Substitutions in a minibinder against a DUF177 protein

The target is a DUF177 domain-containing protein from a Deltaproteobacteria bacterium.

Target sequence: MAMDIQLEDFITPRIMKEEYFNPGSVDIWLNEFEGYRSNGDIHTFAYFTKNNNQILMQARMQGDIIGVCSRCLEDAHIHIDTSFTIIFLPDSQRRHYGEDEEVELTSEELDVEYYRGNKINVDYLFREELILSIPYSPICSEECKGLCPECGGNLNRGECICGEADKAAFNRVKINVF

Starting binder sequence: SKEELDREMQELLEKIKENAGEDSPVYQFAKDLYEEAKEEGSIAAMKQVKVILQYILMHAKVQKLRRLRRQQ

Folding the sequences together gives this model.
């Protein structure tokens, strides 16, 4: 399971690739991310359009993962549906700072990647976009009660030994949401 | 324990600083979260903020990797 293109694939100026990354592959993508893991396949799809030696990639990624609820620390189900665009340029076209010439930034902050040789693997871009798609503060439910501030017990499961702290715990952290 | 959580959060903050930069808004946000949890002093607050710091770190690592790759 890999999404690769080769320059000789462009019999027409535009080609399409589709891959399903299985749970084993997705677990590897998320392995540095404690408590995060696959939940089924991740479906990836991309059009590649070649103009001379420049390749435009228009990609979409859909699927589900399991992460960690930022309030009660139990599993949080996270749905992923995201799209992104990359321009691949030959490494020989990489800009070099130094003198002179009018260095106007191109119009934008388009995501640019560089390639060498005839084969481009794009799996790393899907991994990166998956990680960037994760909410910074996942929750298991909008009704999540979180943890007791005194004993740390999970208030959703009645695991508090204190009995009095459930509402206070919810408001005491004052987490600044993005 | 609170001492163990505090040490873990400090380690996460140092890694966030290394990847996002000391002057970045991302590091400042992470530091403010840590300081609020620390001042509150509850195990619950510290556990919750630790989860958010782990996410912030992974996001910062990806952004740093992209910057380095695109500067070469």
């Amino acid at each position: 399971m890999a999404m690769d293109i080769q320059l000789e694939d462009f019999i027409t100026p535009r080609i399409m690739k589709e891959e399903y990354f299985n749970p084993g592959s997705v677990d590897i993508w998320l392995n540095e991310f404690e408590g995060y893991r696959s939940n089924g396949d991740i479906h990836t799809f991309a059009y590649f359009t070649k103009n001379n030696n420049q390749i435009l990639m228009q990609a979409r990624m859909q699927g589900d993962i399991i992460g960690v609820c930022s309030r009660c620390l139990e599993d949080a189900h996270i749905h992923i549906d995201t799209s992104f665009t990359i321009i691949f340029l030959p490494d020989s076209q990489r800009r070099h700072y130094g003198e002179d010439e009018e260095v106007e930034l191109t119009s934008e902050e388009l995501d640019v990647e560089y390639y060498r040789g005839n084969k481009i693997n794009v799996d790393y871009l899907f991994r990166e976009e998956l990680i960037l798609s994760i909410p910074y503060s996942p929750i298991c439910s909008e009704e999540c009660k979180g943890l007791c501030p005194e004993c740390g017990g999970n208030l959703n499961r009645g695991e508090c030994i204190c009995g009095e702290a459930d509402k206070a715990a919810f408001n005491r952290v004052k987490i600044n949401v993005f | 324990s609170k001492e163990e959580l505090d040490r873990e959060m400090q380690e996460l903050l140092e890694k966030i600083k290394e990847n996002a930069g000391e002057d970045s808004p991302v590091y400042q946000f992470a530091k403010d979260l840590y300081e609020e949890a620390k001042e509150e002093g509850s195990i619950a607050a510290m556990k919750q903020v630790k989860v958010i710091l782990q996410y912030i770190l992974m996001h910062a690592k990806v952004q740093k990797l992209r910057r380095l790759r695109r500067q070469q």

Every structure and outcome here comes from computed predictions, and none has been measured.

Is A45N/R69Y predicted to disrupt the binder's association with the target? Yes, severely, compared with the template, meaning the best design so far. Both positions lie on the binder's third helix, where A45 has no steady contact. R69 forms salt bridges with target E113 and E128, rests against Y124, and hydrogen-bonds through its backbone to R94. Tyrosine cannot supply that positive charge, but the mutant has no reliable pose, so its contacts cannot tell us what happens.

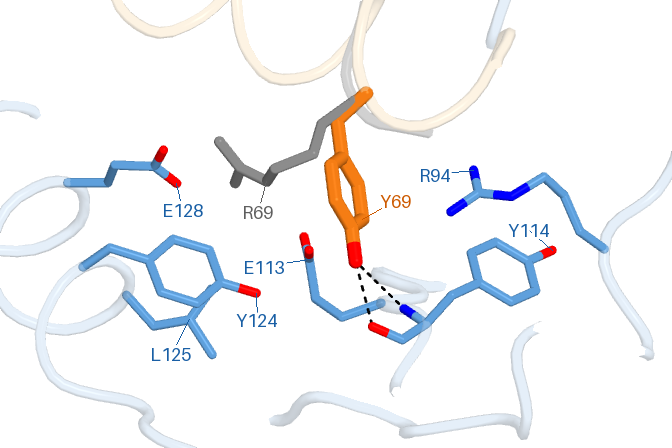
R69Y, with the old side chain gray, the new one orange, and target residues including E113, Y124 and E128 blue. Throughout, dashed lines are the polar contacts of just the one model drawn; the text follows the consensus of the predictions, so the two can differ.

Is E36M/R70E predicted to make the better binder? No, it is predicted worse. Position 36, on the binder's second helix, has no steady contact before or after. R70, near the end of the third helix, pairs with target D111 and E113 and hydrogen-bonds to the backbone of V112. Glutamate loses all this and makes only a backbone hydrogen bond to target R94. An acid probably suits this acidic strand and loop poorly.

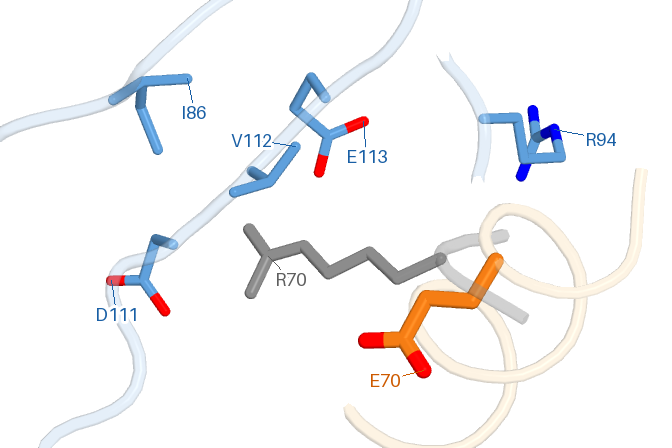
R70E beside target R94, D111, V112 and E113.

Is predicted binding preserved, improved or reduced following E40Q/R70E? It is reduced. Binder Q40, on the second helix, only grazes target R172, while E70 gives up the arginine's contacts and just brushes R94. Seeing the same outcome with a different companion substitution points toward the charge reversal as the cause.

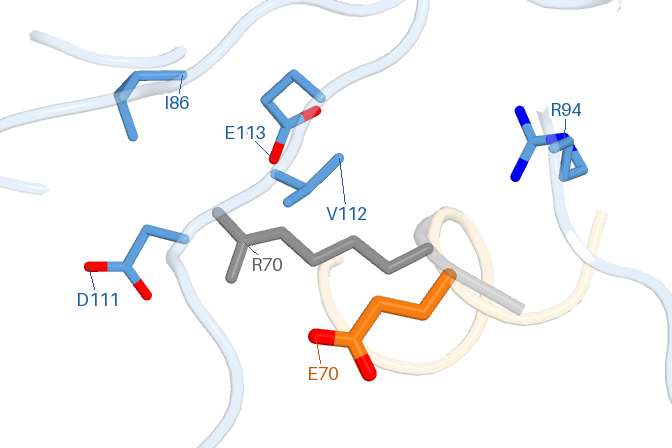
R70E with target I86, R94, D111, V112 and E113.

Does E36D/R69W disrupt the modelled association? Yes, badly. Binder position 36 again stays clear of the target. W69 lies against target R94 and Y114, the salt bridges to E113 and E128 are gone, and the binder shifts its pose. A large ring finds surface to cover, but that seems a poor exchange for charge pairing.

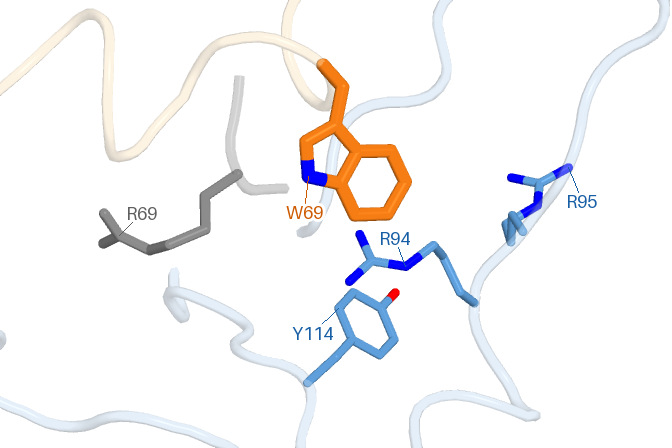
R69W near target R94, R95 and Y114, with the old binder laid onto the new pose.

Is the K61R/Q63H mutant expected to bind better? No, it is predicted comparable, and the template stays. On the binder's third helix, R61 keeps the lysine's salt bridge to target E32, and H63 rests on L132 as the glutamine did. Each new side chain does the old one's job, and the loss of contacts with target P149 and R71 elsewhere has little apparent cost.

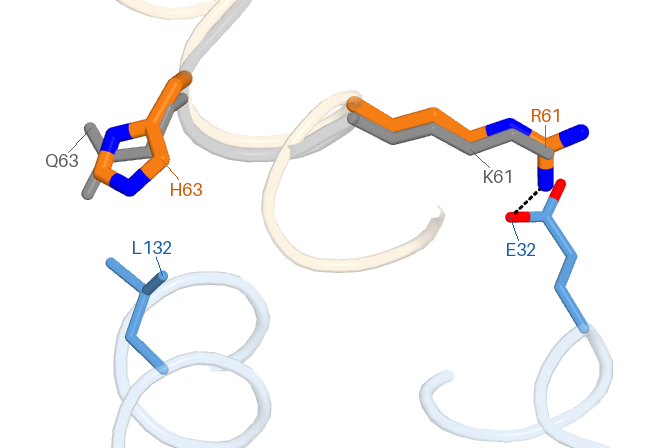
K61R and Q63H with target E32 and L132.

Does E36A/R69K preserve, improve or reduce predicted binding? It reduces it sharply. Binder A36 makes no steady contact. K69 keeps the links to target E128 and R94 but loses E113 and Y124, and neighboring binder R70 lets go of E113 and the V112 backbone. Positive charge alone appears insufficient: arginine's broad guanidinium group can span acids in a way that lysine's compact amine cannot easily match.

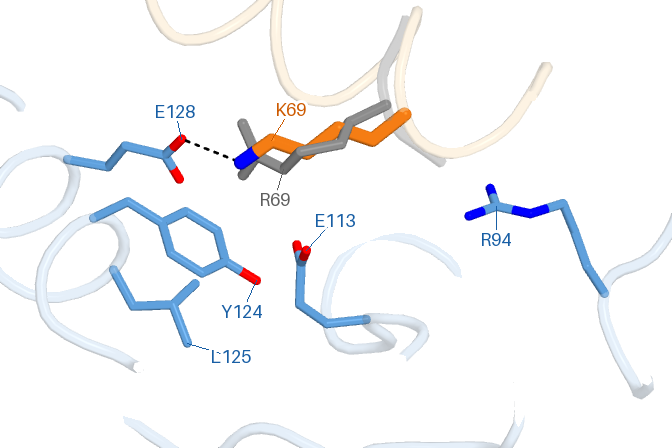
R69K among target R94, E113, Y124 and E128.

Is S42T/R69V expected to disrupt association? Yes, greatly. T42, in the loop before the binder's third helix, touches target P149 just as serine did. Short, uncharged V69 cannot form the arginine's salt bridges, and in a shifted pose it meets target Y97, V103 and L105 instead. Binder R70 also loses its hold on D111 and V112, suggesting that position 69 helps seat this whole end of the helix.

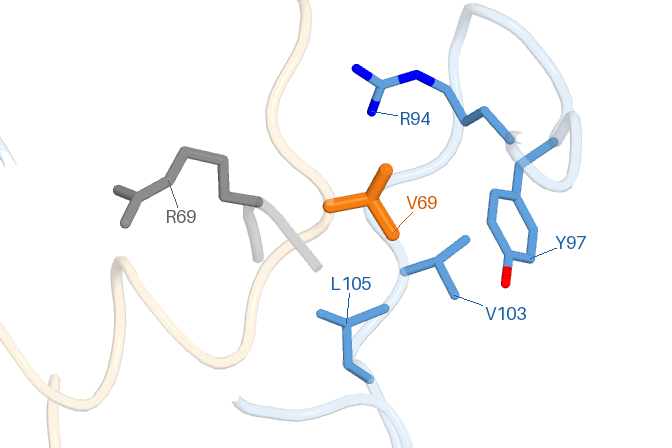
R69V near target Y97, V103 and L105, with the old binder laid onto the new pose.

Is L65V/R69Y the better binder in the prediction? No, it is predicted far worse. Binder position 65, a helical turn before 69, skims target E128 as either leucine or valine. Y69 makes only glancing contact with target R94 and replaces none of the arginine's interactions. The lost charge pairing is again the likelier explanation.

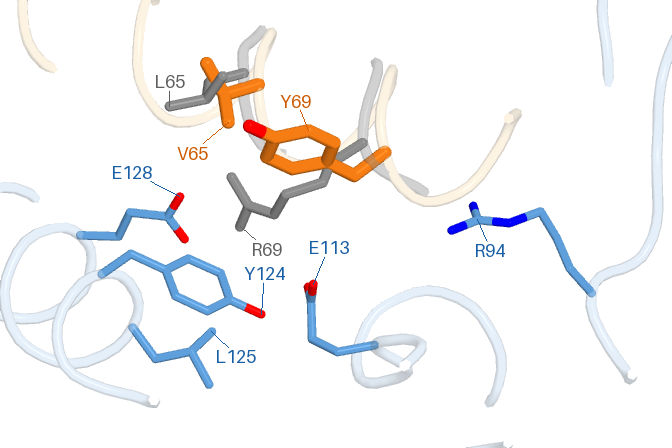
R69Y and L65V with target R94, E113, Y124 and E128.

Is modelled binding preserved, improved or reduced by E40D/R69K? It is greatly reduced. Binder D40 just reaches target F170. This time K69 retains Y124 as well as E128 and R94, yet it still misses E113, and binder R70 loses its salt bridge to D111. Every replacement of R69 so far has come with another substitution, but together they argue for an arginine that holds both target glutamates.

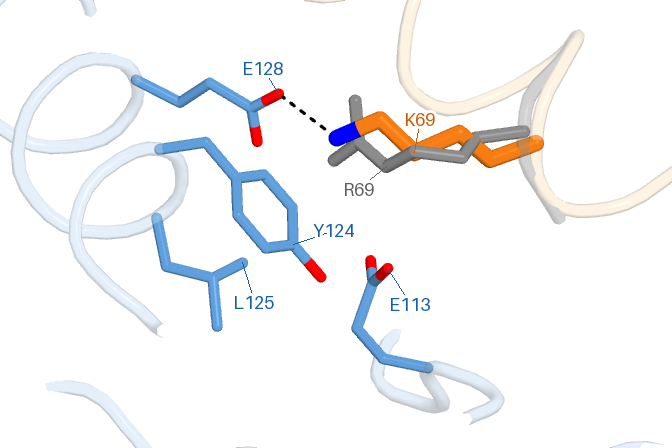
R69K beside target E113, Y124, L125 and E128.

Does V62I/L65R disrupt the predicted association? No, association is promoted, and this mutant becomes the template. Binder I62 sits on the same target helix residues as valine did, E128, I131 and L132, and its extra carbon may fill that largely hydrophobic patch better. R65 trades a marginal contact with target E128 for a place near R127, a like charge that would ordinarily be unfavorable. Binder R70 also gains a hydrogen bond to the backbone of target L110. The contacts do not settle which substitution deserves the credit.

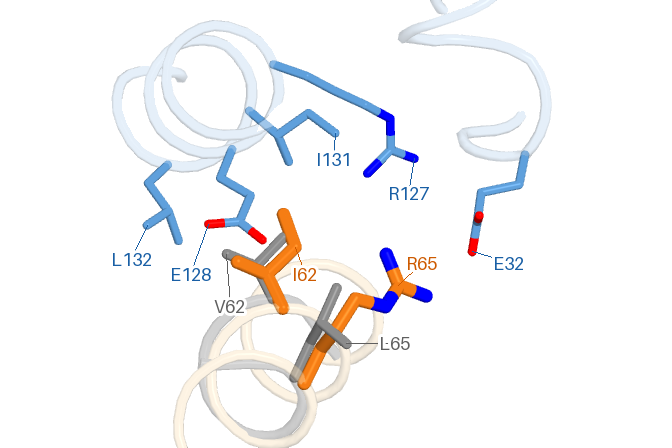
V62I and L65R with target R127, E128, I131 and L132.

Is A44L/R67Y predicted to bind better than this new template? No, it is predicted much worse. Binder position 67 has no steady contact either way. At the start of the third helix, A44 sits against target L147, and leucine reaches P149 as well. However, binder S42, K47 and Q48 lose their packing against target P149, L147 and R71, respectively. The bulkier side chain may prop this end of the helix away from the target, despite a new salt bridge from binder K50 to target E34.

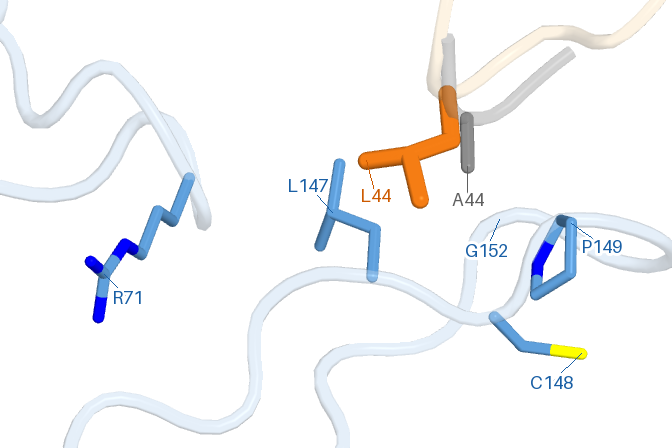
A44L near target R71, L147 and P149.

Is predicted binding preserved, improved or reduced after S42A/Y55F? It is strongly reduced. Binder A42 hardly reaches target P149. Midway along the third helix, Y55 lies against target F33, I134 and Y136 and hydrogen-bonds to the backbone of L132 and I134. Phenylalanine keeps the packing and adds P135, but has no hydroxyl for those bonds. Keeping a bulky ring without its polar anchor may be costly, though S42A could share the blame.

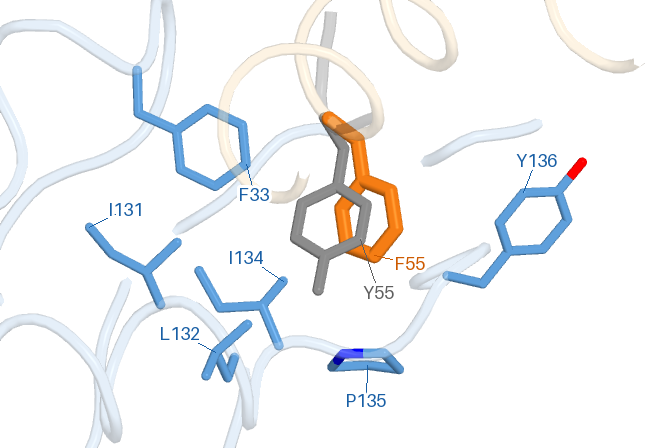
Y55F among target F33, L132, I134, P135 and Y136.

Is K61R/R65L predicted to disrupt association? Yes, markedly. Binder K61 has no steady contact in this template, and R61 only brushes target E32. Restoring L65 removes the like charge near target R127 and leaves no steady contact. These changes do not explain so large a drop. Since K61R was tolerated in an earlier mutant, suspicion falls on the leucine, without proof.

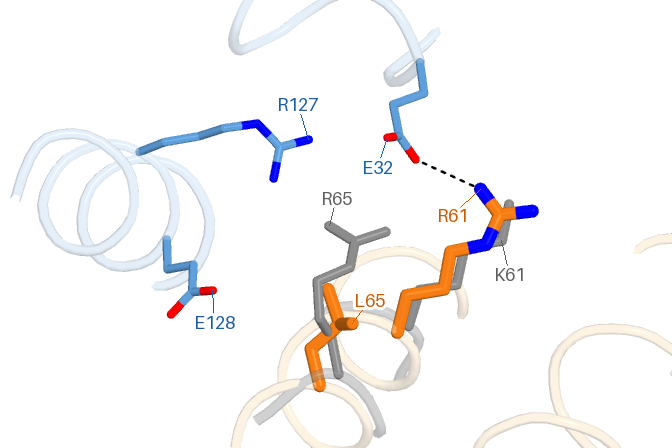
R65L and K61R with target E32, R127 and E128.

Is the R69K/R70K mutant expected to be the better binder? No, it is predicted worse. Both positive charges remain, yet K69 keeps only its backbone bond to target R94, and K70 loses the arginine's contacts along L110 to E113. The pose shifts, and binder R65 takes up target E113, Y124 and E128. That substitute grip may explain why the drop is milder than in the earlier R69K mutants.

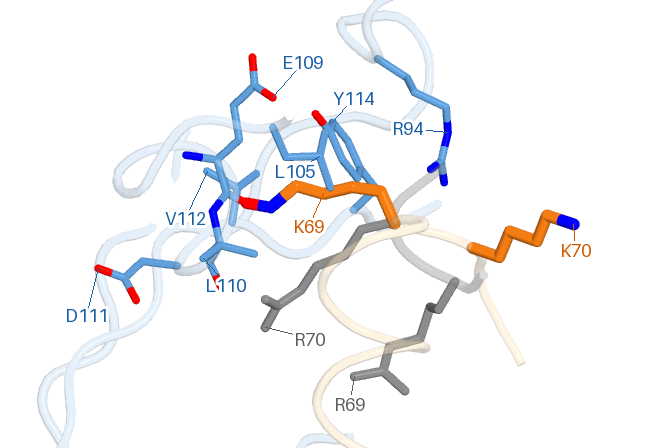
R70K and R69K near target R94, L110, D111 and V112.

Does E39R/Y55V preserve, improve or reduce modelled binding? It improves it, and the mutant becomes the template. Position 39, on the binder's second helix, has no steady contact before or after. V55 gives up target F33 and the tyrosine's hydrogen bonds, keeps I134 and Y136, and adds P138. Binder Q48, V51 and I52 now all settle against target S70, although some contacts with L147, L73 and E32 go. So the hydroxyl is dispensable here. A small side chain may let the helix nestle closer, which phenylalanine would not, but a contribution from E39R cannot be excluded.

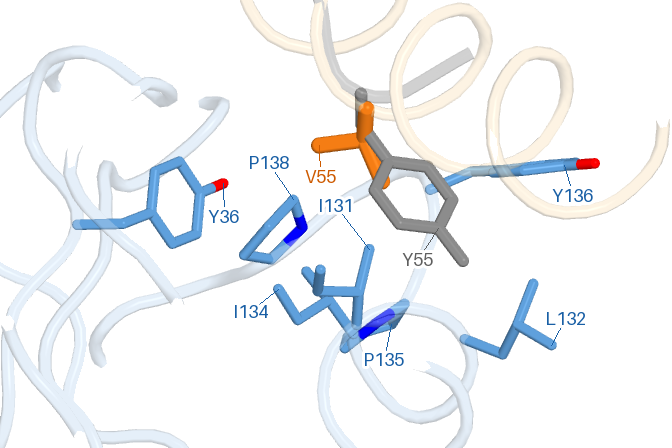
Y55V with target I134, Y136 and P138 among the surrounding residues.

Does R65D/Q72K disrupt association in the prediction? No, it is essentially unaffected, and the template stays. Binder D65 exchanges one like-charge neighbor, target R127, for another, E128. The binder's terminal residue only skims target R94 and H96 as either glutamine or lysine. Position 65 therefore seems not to need a positive charge, and may simply prefer a polar side chain to leucine.

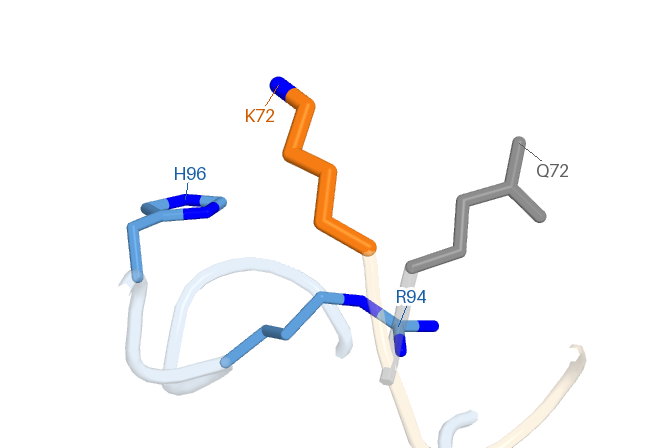
Q72K beside target R94 and H96.

The best design overall carries E39R/Y55V/V62I/L65R. It is predicted to bind far better than the starting binder, with a confidently modelled interface.

Final binder sequence: SKEELDREMQELLEKIKENAGEDSPVYQFAKDLYEEAKREGSIAAMKQVKVILQVILMHAKIQKRRRLRRQQ

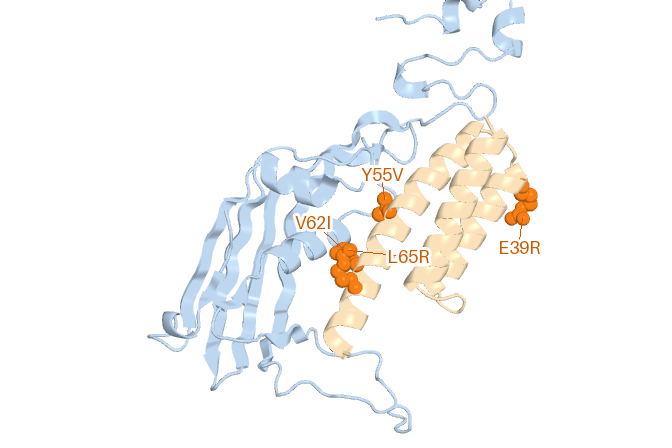
The whole final complex, with the target pale blue, the binder pale orange, and side chains that differ from the start as orange spheres.

What, then, does this target want? The predictions favor a binder whose third helix carries the interface, with arginines at its far end: R69 for target E113 and E128, and R70 for D111, E113 and the V112 backbone. Binder R66, never varied, also pairs with target E128 and E129. Along the middle, the predictions favor aliphatic side chains, with I62 on target I131 and L132 and a small V55 against I134, Y136 and P138. These are supported by binder Q48, V51 and I52 around target S70, and by H59 bonding to the backbone of I131 and I134. Position 44 appears best kept small against target L147, and position 65 tolerates either charge.

The predictions disfavor lysine, valine or aromatic rings at binder position 69 and glutamate or lysine at 70, and more tentatively leucine at 44 or 65 and phenylalanine at 55. Because all substitutions came in pairs, these preferences are inferences, and the repeatedly tested case for R69 is the firmest.